The target was the DNA-binding transcriptional regulator Cro from Rhizobacter sp. OV335.

Target sequence: MRAMNYADILDHFGTQVAAAQALKINQSNLSDWKGRGSIPPLRQLELEALTAGKLKAGSECDKFRVPGHQAA

Starting nanobody, numbered sequentially along the chain: QVQLVESGGGSVQAGGSLRLSCAASGNVSILLLMGWFRQGPGKEREGVASILRSVDSTYYTDSVKGRFTISQDNAKNTIYLQMNSLKPEDTAMYFCAGIGDGVIPSGGGGVYAYWGRGTQVTVSS

Modelled complex:
């Protein structure tokens, strides 16, 4: 129900390596997200789709669910 | 650095179909969300359709739902817009645009930073 955080991603995929492989990114990107305390909005949407909704994107991502929306 | 090049525009009678293409080149791996915008005569640019490329999630503005389909061929780094049942109101310059990976989480970017030059679509009654 609540939006995903770094720990939720790790719990779903088992390891940081597995999560990075699923997203086709470097592990350092995941380490950056952990350090900053947030997941980039488009990556949240990717993870929501990849996990069939088991990981939920936050409401801040809703603006990207319509064409042409831009954050100010 | 990314370049986007549209093609496939033209003139067609109402009820006809056109398929637009947008080829991406350069550092294309950073393009997560791509989409089509259009700008008609005397109108503001509006979003038409978008696709989240890694997972094929698609989004449409209401006026084109059921008539337009966005799709992609990742081997060619190209997105498409299949436009069916065209109306004179669809007459516009159509632009391809993209949002890259690299958005700082707290900054929440997601501004379309990459734009093509556009391709003209004209629908006559």
């Amino acid at each position: 129900m609540r939006a995903m955080n770094y720990a939720d991603i790790l719990d779903h995929f088992g390891t940081q390596v597995a999560a990075a492989q699923a997203l086709k990114i470097n592990q350092s990107n995941l380490s950056d997200w952990k350090g900053r305390g947030s997941i980039p909005p488009l990556r949240q949407l990717e993870l929501e789709a990849l996990t069939a909704g088991k990981l939920k994107a936050g409401s801040e991502c809703d603006k990207f669910r319509v064409p042409g929306h831009q954050a100010a | 650095q990314v370049q986007l090049v549209e093609s496939g525009g033209g003139s067609v009678q109402a009820g006809g179909s056109l398929r637009l293409s947008c080829a991406a080149s350069g550092n294309v791996s950073i393009l997560l969300l791509m989409g089509w915008f259009r700008q008609g005569p005397g109108k503001e640019r509006e979003g038409v359709a978008s696709i989240l490329r890694s997972v094929d999630s698609t989004y449409y503005t209401d006026s084109v739902k059921g008539r337009f389909t966005i799709s992609q061929d990742n081997a060619k780094n190209t997105i498409y817009l299949q436009m069916n049942s065209l109306k004179p109101e669809d007459t516009a310059m159509y632009f391809c645009a993209g949002i890259g990976d690299g958005v700082i989480p707290s900054g929440g970017g997601g501004v379309y930073a990459y734009w093509g030059r556009g391709t003209q679509v004209t629908v006559s009654s």

Binding was never measured, and every structure and outcome described here is a computed prediction.

## Mutant 1

In the L33F+S50D+V103F+Y112W mutant, the binder's predicted hold on the target was far weaker than the starting design's. Originally, binder L33 lay against target L42, Y112 met target G68, and S50 grazed target P67. The mutant could not be placed reliably, so no single mutation could be blamed.

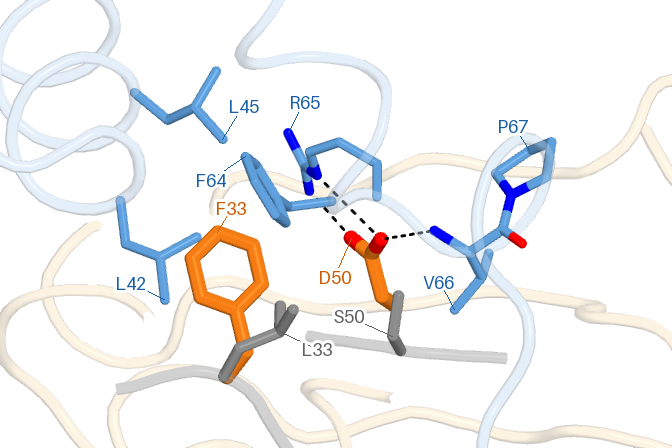
L33F+S50D, with old side chains gray and new ones orange, beside target L42, L45 and F64 to P67 in blue. Only one of the repeated predictions is pictured each time, with dashes for its possible hydrogen bonds; only those that persist from model to model count as bonds in the text.

## Mutant 2

In silico, the Y59G mutant's affinity improved over the starting design. The CDR2 tyrosine had rested on target R65, whereas glycine only brushed target R65 and P67. Binder L33 gained target F64, while framework F37 left target G68. Removing the ring may have let this stretch of the target settle more comfortably. Y59G became the current lead.

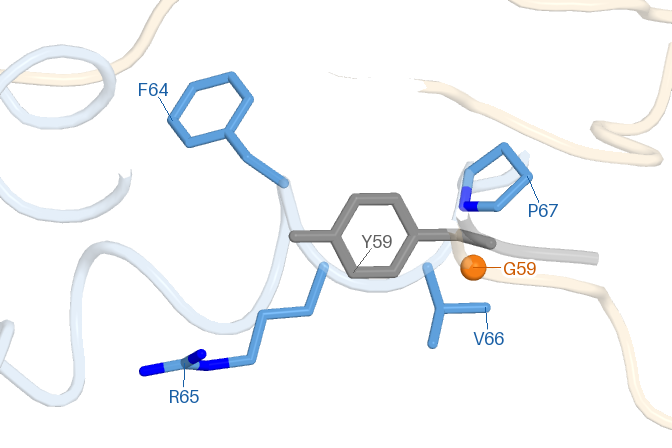
Y59G beside target F64, R65, V66 and P67.

## Mutant 3

Carrying G110T, the binder formed a predicted interaction that matched the current lead's. This CDR3 position exchanged a faint contact with target F64 for one with target Q70, and binder V111 settled against F64. The mutation was set aside.

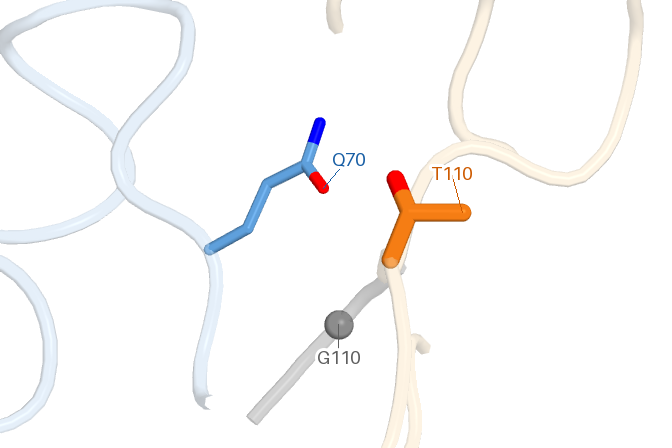
G110T near target Q70, with the old binder overlaid on the new pose.

## Mutant 4

With S54T, the modelled hold on the target was essentially unchanged. Threonine, like serine, has a hydroxyl, and it preserved the CDR2 hydrogen bond to target E46. Its added packing there brought no evident benefit, and serine stayed.

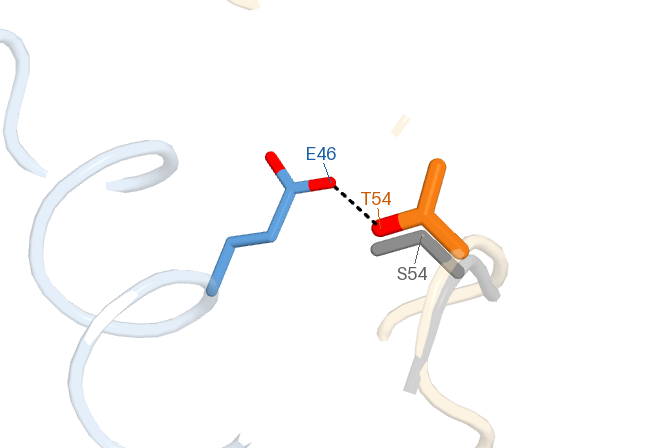
S54T beside target E46.

## Mutant 5

The L52Y mutant's computed affinity fell far below the current lead's. Tyrosine kept the CDR2 leucine's contacts with target L45 and E46, but the binder shifted. Binder S50 and S57 formed hydrogen bonds to target H69, while L33 lost target L42 and F64. The ring was probably too bulky to sit against the helix in the original orientation.

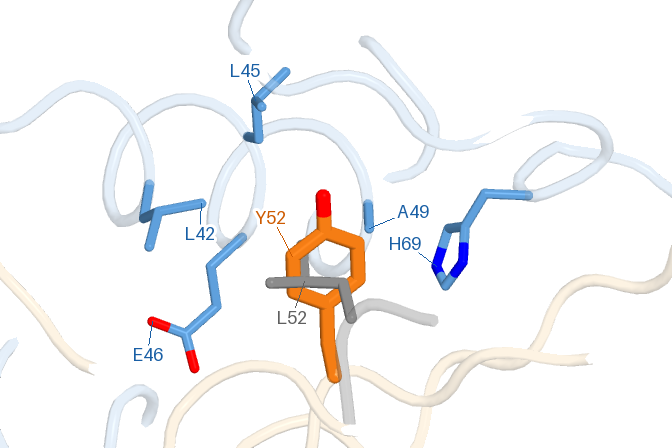
L52Y among target L42, L45, E46, A49 and H69.

## Mutant 6

Carrying S57V, the binder was predicted to interact more strongly than the current lead. The CDR2 serine had made no consistent contact, whereas valine just reached target A49, and binder V111 gained target F64. A small nonpolar group plausibly suited the alanine, although so light a contact explained little. The current lead became S57V+Y59G.

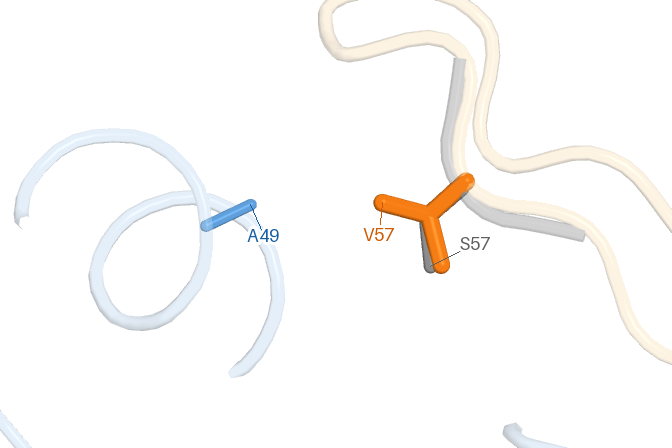
S57V beside target A49.

## Mutant 7

In the S54R+G59Y+D101N+V111I mutant, the predicted hold was weaker than the current lead's. Binder R54 formed a salt bridge with target E46 but approached the like charge of target R43, and Y59 returned to target R65. In CDR3, N101 lost the aspartate's salt bridge to R43, and I111 lost the valine's packing on target K63 and F64. Poorer charge pairing may have contributed, but the effects could not be separated.

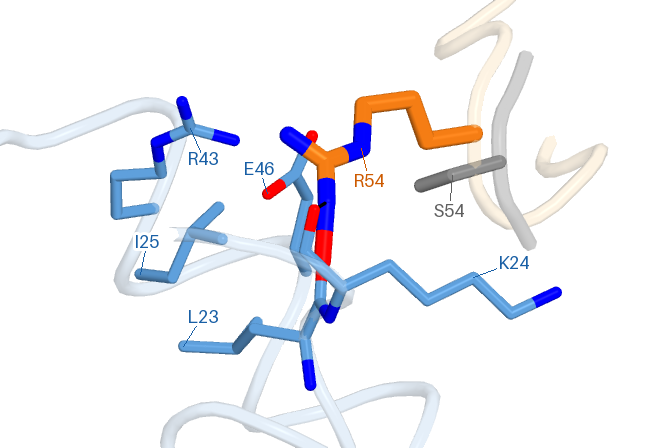
S54R among target L23, K24, I25, R43 and E46.

## Mutant 8

In silico, the affinity of L52M+V55R+G59V+V111Y declined sharply relative to the current lead. Binder L52 and V55 had covered target L45, E46, A49 and L50, and V111 had lain against target K63 and F64. Replacing them together may have disrupted both patches, but no dependable arrangement emerged to show how.

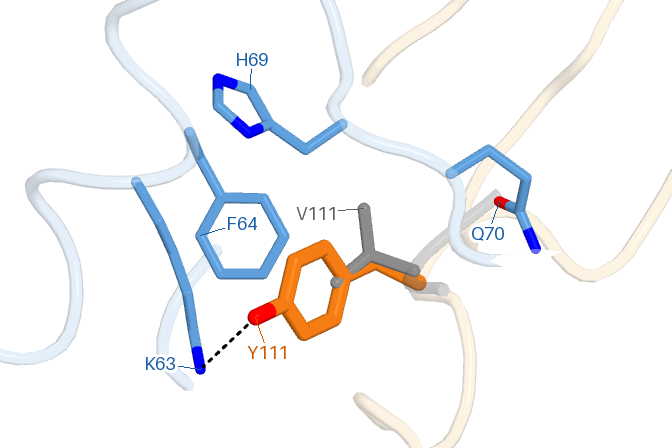
V111Y near target K63, F64, H69 and Q70.

## Mutant 9

Carrying L52F, the binder formed a far weaker predicted interaction than the current lead. The ring reached beyond leucine's contacts to target A49 and H69, the binder shifted again, and its L33 lost target F64. Because phenylalanine lacks tyrosine's hydroxyl, the two results pointed to aromatic bulk as the difficulty at position 52.

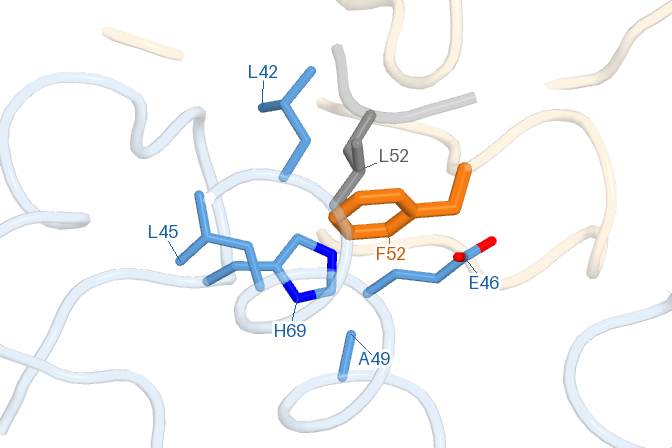
L52F among target L42, L45, E46, A49 and H69.

## Mutant 10

With L32Q+G59Y+I99T+G110L, the modelled hold was about the same as the current lead's. In CDR1, Q32 kept target L42 and traded packing on target R43 for a hydrogen bond to target E46. Binder D101 exchanged its salt bridge for a hydrogen bond to the target L42 backbone. Y59 met target R65 and V66, L110 met target Q70, and T99 remained peripheral. Gains and losses may have cancelled, and the set was not kept.

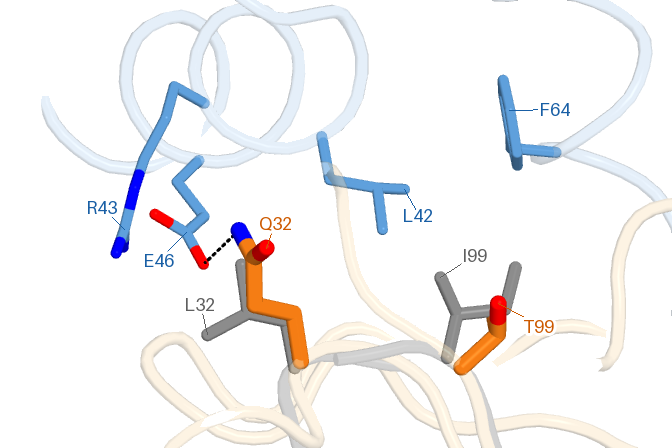
L32Q+I99T near target L42, R43, E46 and F64.

## Mutant 11

The computed affinity of S54R+V55K+T58Y+V111G dropped far below the current lead's. The mutations replaced a hydroxyl bonded to target E46 and both valines that had touched target helices, and no reliable complex was obtained. As in mutant 8, a long positive side chain at 55 may have suited target A49 and L50 poorly, though neither mutant isolated it.

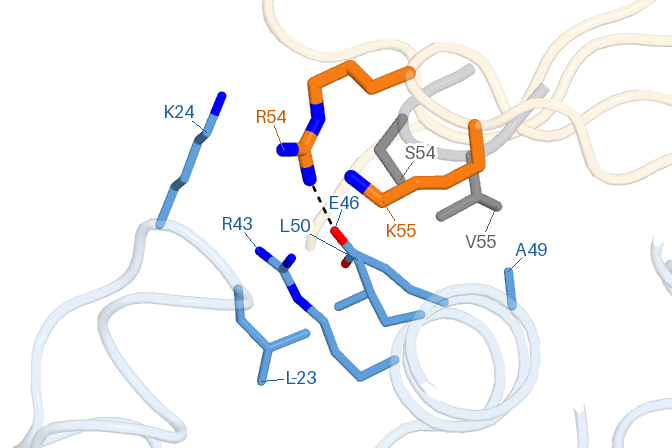
S54R+V55K near target L23, K24, R43, E46, A49 and L50.

## Mutant 12

Carrying L32F, the binder was predicted to interact far more weakly than the current lead. Phenylalanine retained leucine's contacts with target L42 and R43 and added target E46, so the contacts alone did not explain the loss. The ring may have crowded the glutamate without offering it a polar partner.

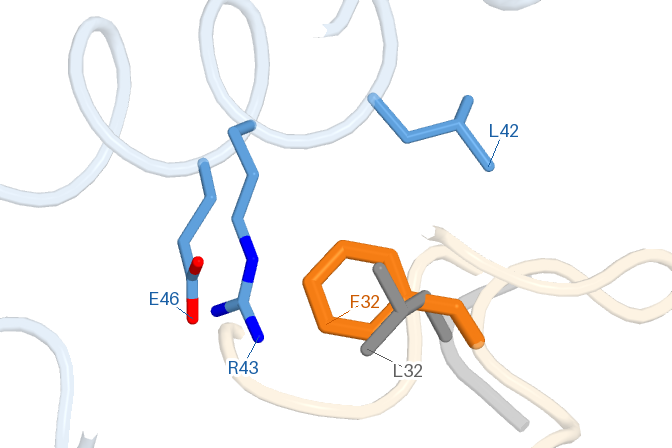
L32F beside target L42, R43 and E46.

## Mutant 13

In the G59N mutant, the predicted hold was weaker than the current lead's. Where glycine had only grazed target R65, asparagine lay against it and hydrogen-bonded to its backbone. However, binder S50 lost target P67, and V55 lost target E46. Filling this space apparently cost packing elsewhere.

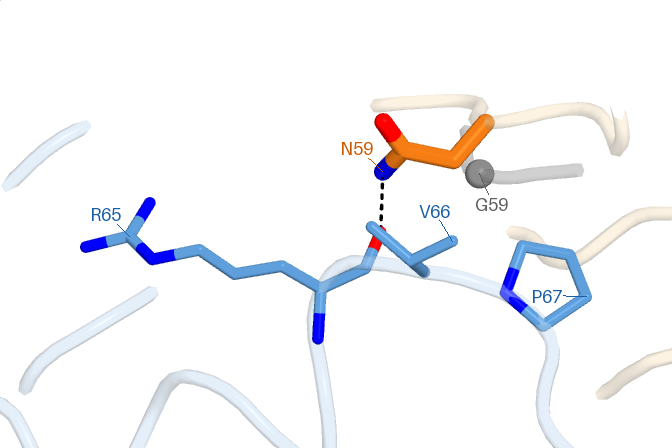
G59N beside target R65, V66 and P67.

## Mutant 14

In silico, the G110D mutant's affinity was on par with the current lead's. Glycine had skimmed target Q70, whereas aspartate rested on target F64. Binder V111 lost that same partner, suggesting an even exchange, and the mutation was not retained.

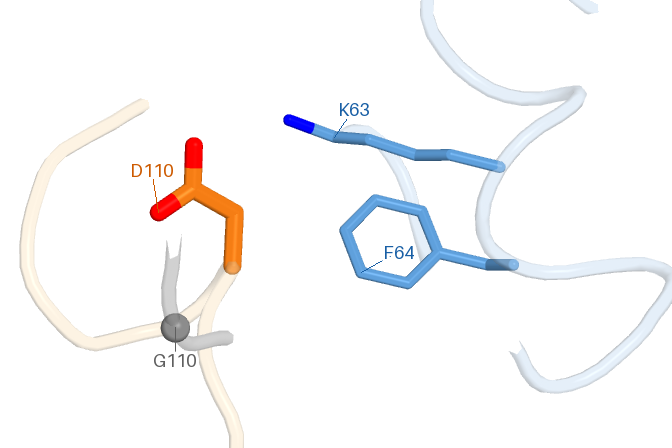
G110D near target K63 and F64, with the old binder overlaid on the new pose.

## Mutant 15

Carrying Y112V, the binder formed a weaker modelled interaction than the current lead. Valine made fuller contact with target Q70 than the CDR3 tyrosine had, but binder V55 lost target E46. Contact with the target's terminal loop may have been worth less than contact with its helix.

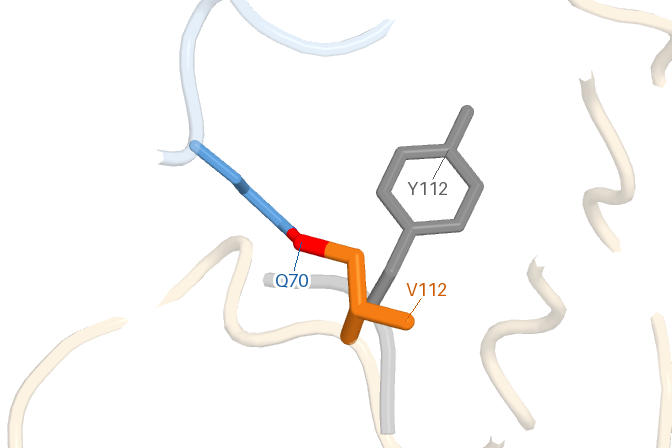
Y112V beside target Q70.

## Mutant 16

In the L32Q+S54A+I99T+G110T mutant, the predicted hold was stronger than the current lead's. Binder A54 gave up serine's hydrogen bond and simply rested on target E46, while Q32 supplied a new bond to that glutamate. D101 again traded its salt bridge for a bond to the target L42 backbone, and T99 and T110 made only glancing contacts.

Mutant 10 had shared L32Q+I99T without improving, so the difference presumably involved A54, T110 or the retained G59. All four mutations entered the current lead.

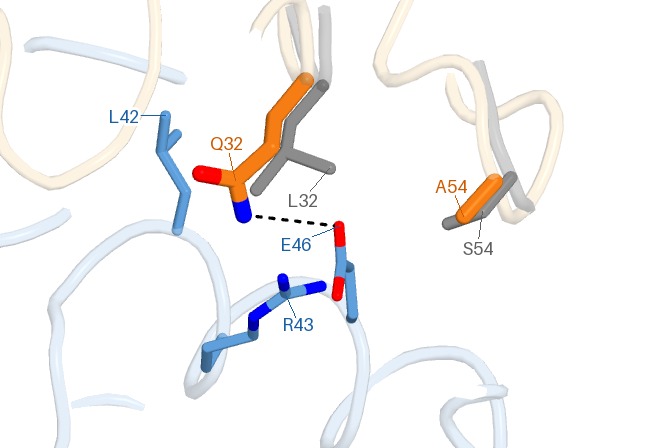
L32Q+S54A beside target L42, R43 and E46.

## Mutant 17

The T110V mutant's computed affinity was level with the current lead's. Both similarly shaped side chains merely brushed target Q70, suggesting that the hydroxyl mattered little. Binder D101 gained target P41 without evident benefit, and threonine stayed.

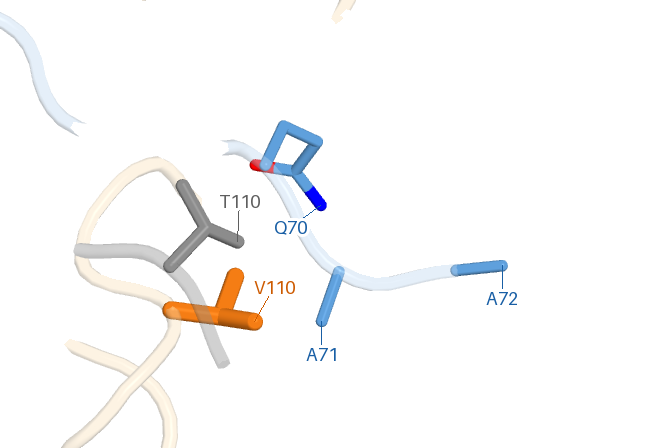
T110V near target Q70, A71 and A72.

## Mutant 18

Carrying L33F, the binder formed a weaker predicted interaction than the current lead. Phenylalanine touched target L42 and F64 just as the CDR1 leucine had, but binder Q32 lost its hydrogen bond to target E46, and F37 lost target P67. The larger ring probably disturbed the fit around it.

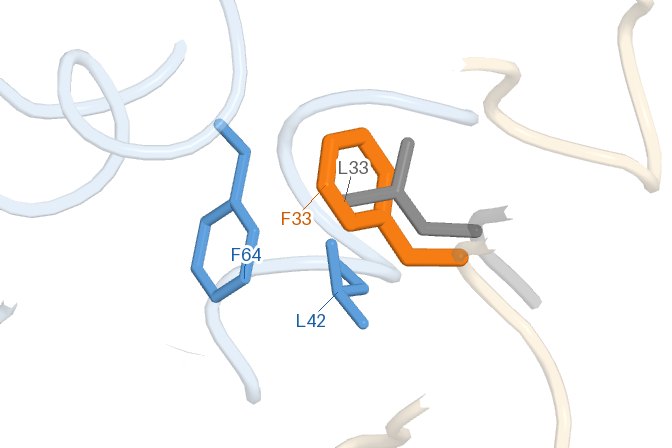
L33F beside target L42 and F64.

## The resulting design

The best design was mutant 16, which carried L32Q+S54A+S57V+Y59G+I99T+G110T relative to the starting nanobody and was predicted to bind far better.

Final sequence: QVQLVESGGGSVQAGGSLRLSCAASGNVSILQLMGWFRQGPGKEREGVASILRAVDVTGYTDSVKGRFTISQDNAKNTIYLQMNSLKPEDTAMYFCAGTGDGVIPSGGGTVYAYWGRGTQVTVSS

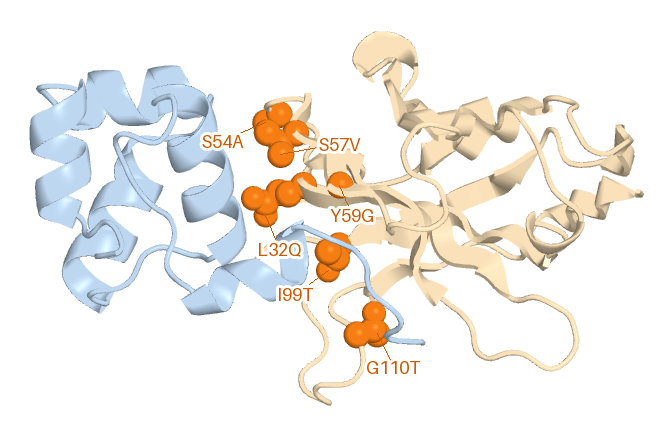
The final complex, with the target pale blue, the binder pale orange and side chains that differ from the start as orange spheres.

The predictions favored a binder that covered the target helix from L42 to L50 with aliphatic side chains of moderate size. Binder L52 lay on target L45 and E46, V55 on target E46, A49 and L50, and L33 spanned target L42 and F64. Binder I104 and V111 also met F64, while F37 and S50 supported target P67.

The favored polar contacts joined binder Q32 to target E46, and binder D101 to the backbone of target L42 and R43, although Q32 and the small A54 were favored only as part of a combination. Glycine at binder position 59 and valine at 57 each helped individually, and position 110 tolerated varied chemistry.

The predictions disfavored aromatic rings at binder positions 32, 33 and 52, asparagine or tyrosine in place of G59, and valine in place of Y112. Long positive side chains at 54 and 55 also looked best avoided, though they appeared only alongside other mutations. Against this target, an added contact was generally a poor trade when it disturbed the existing fit against the helices.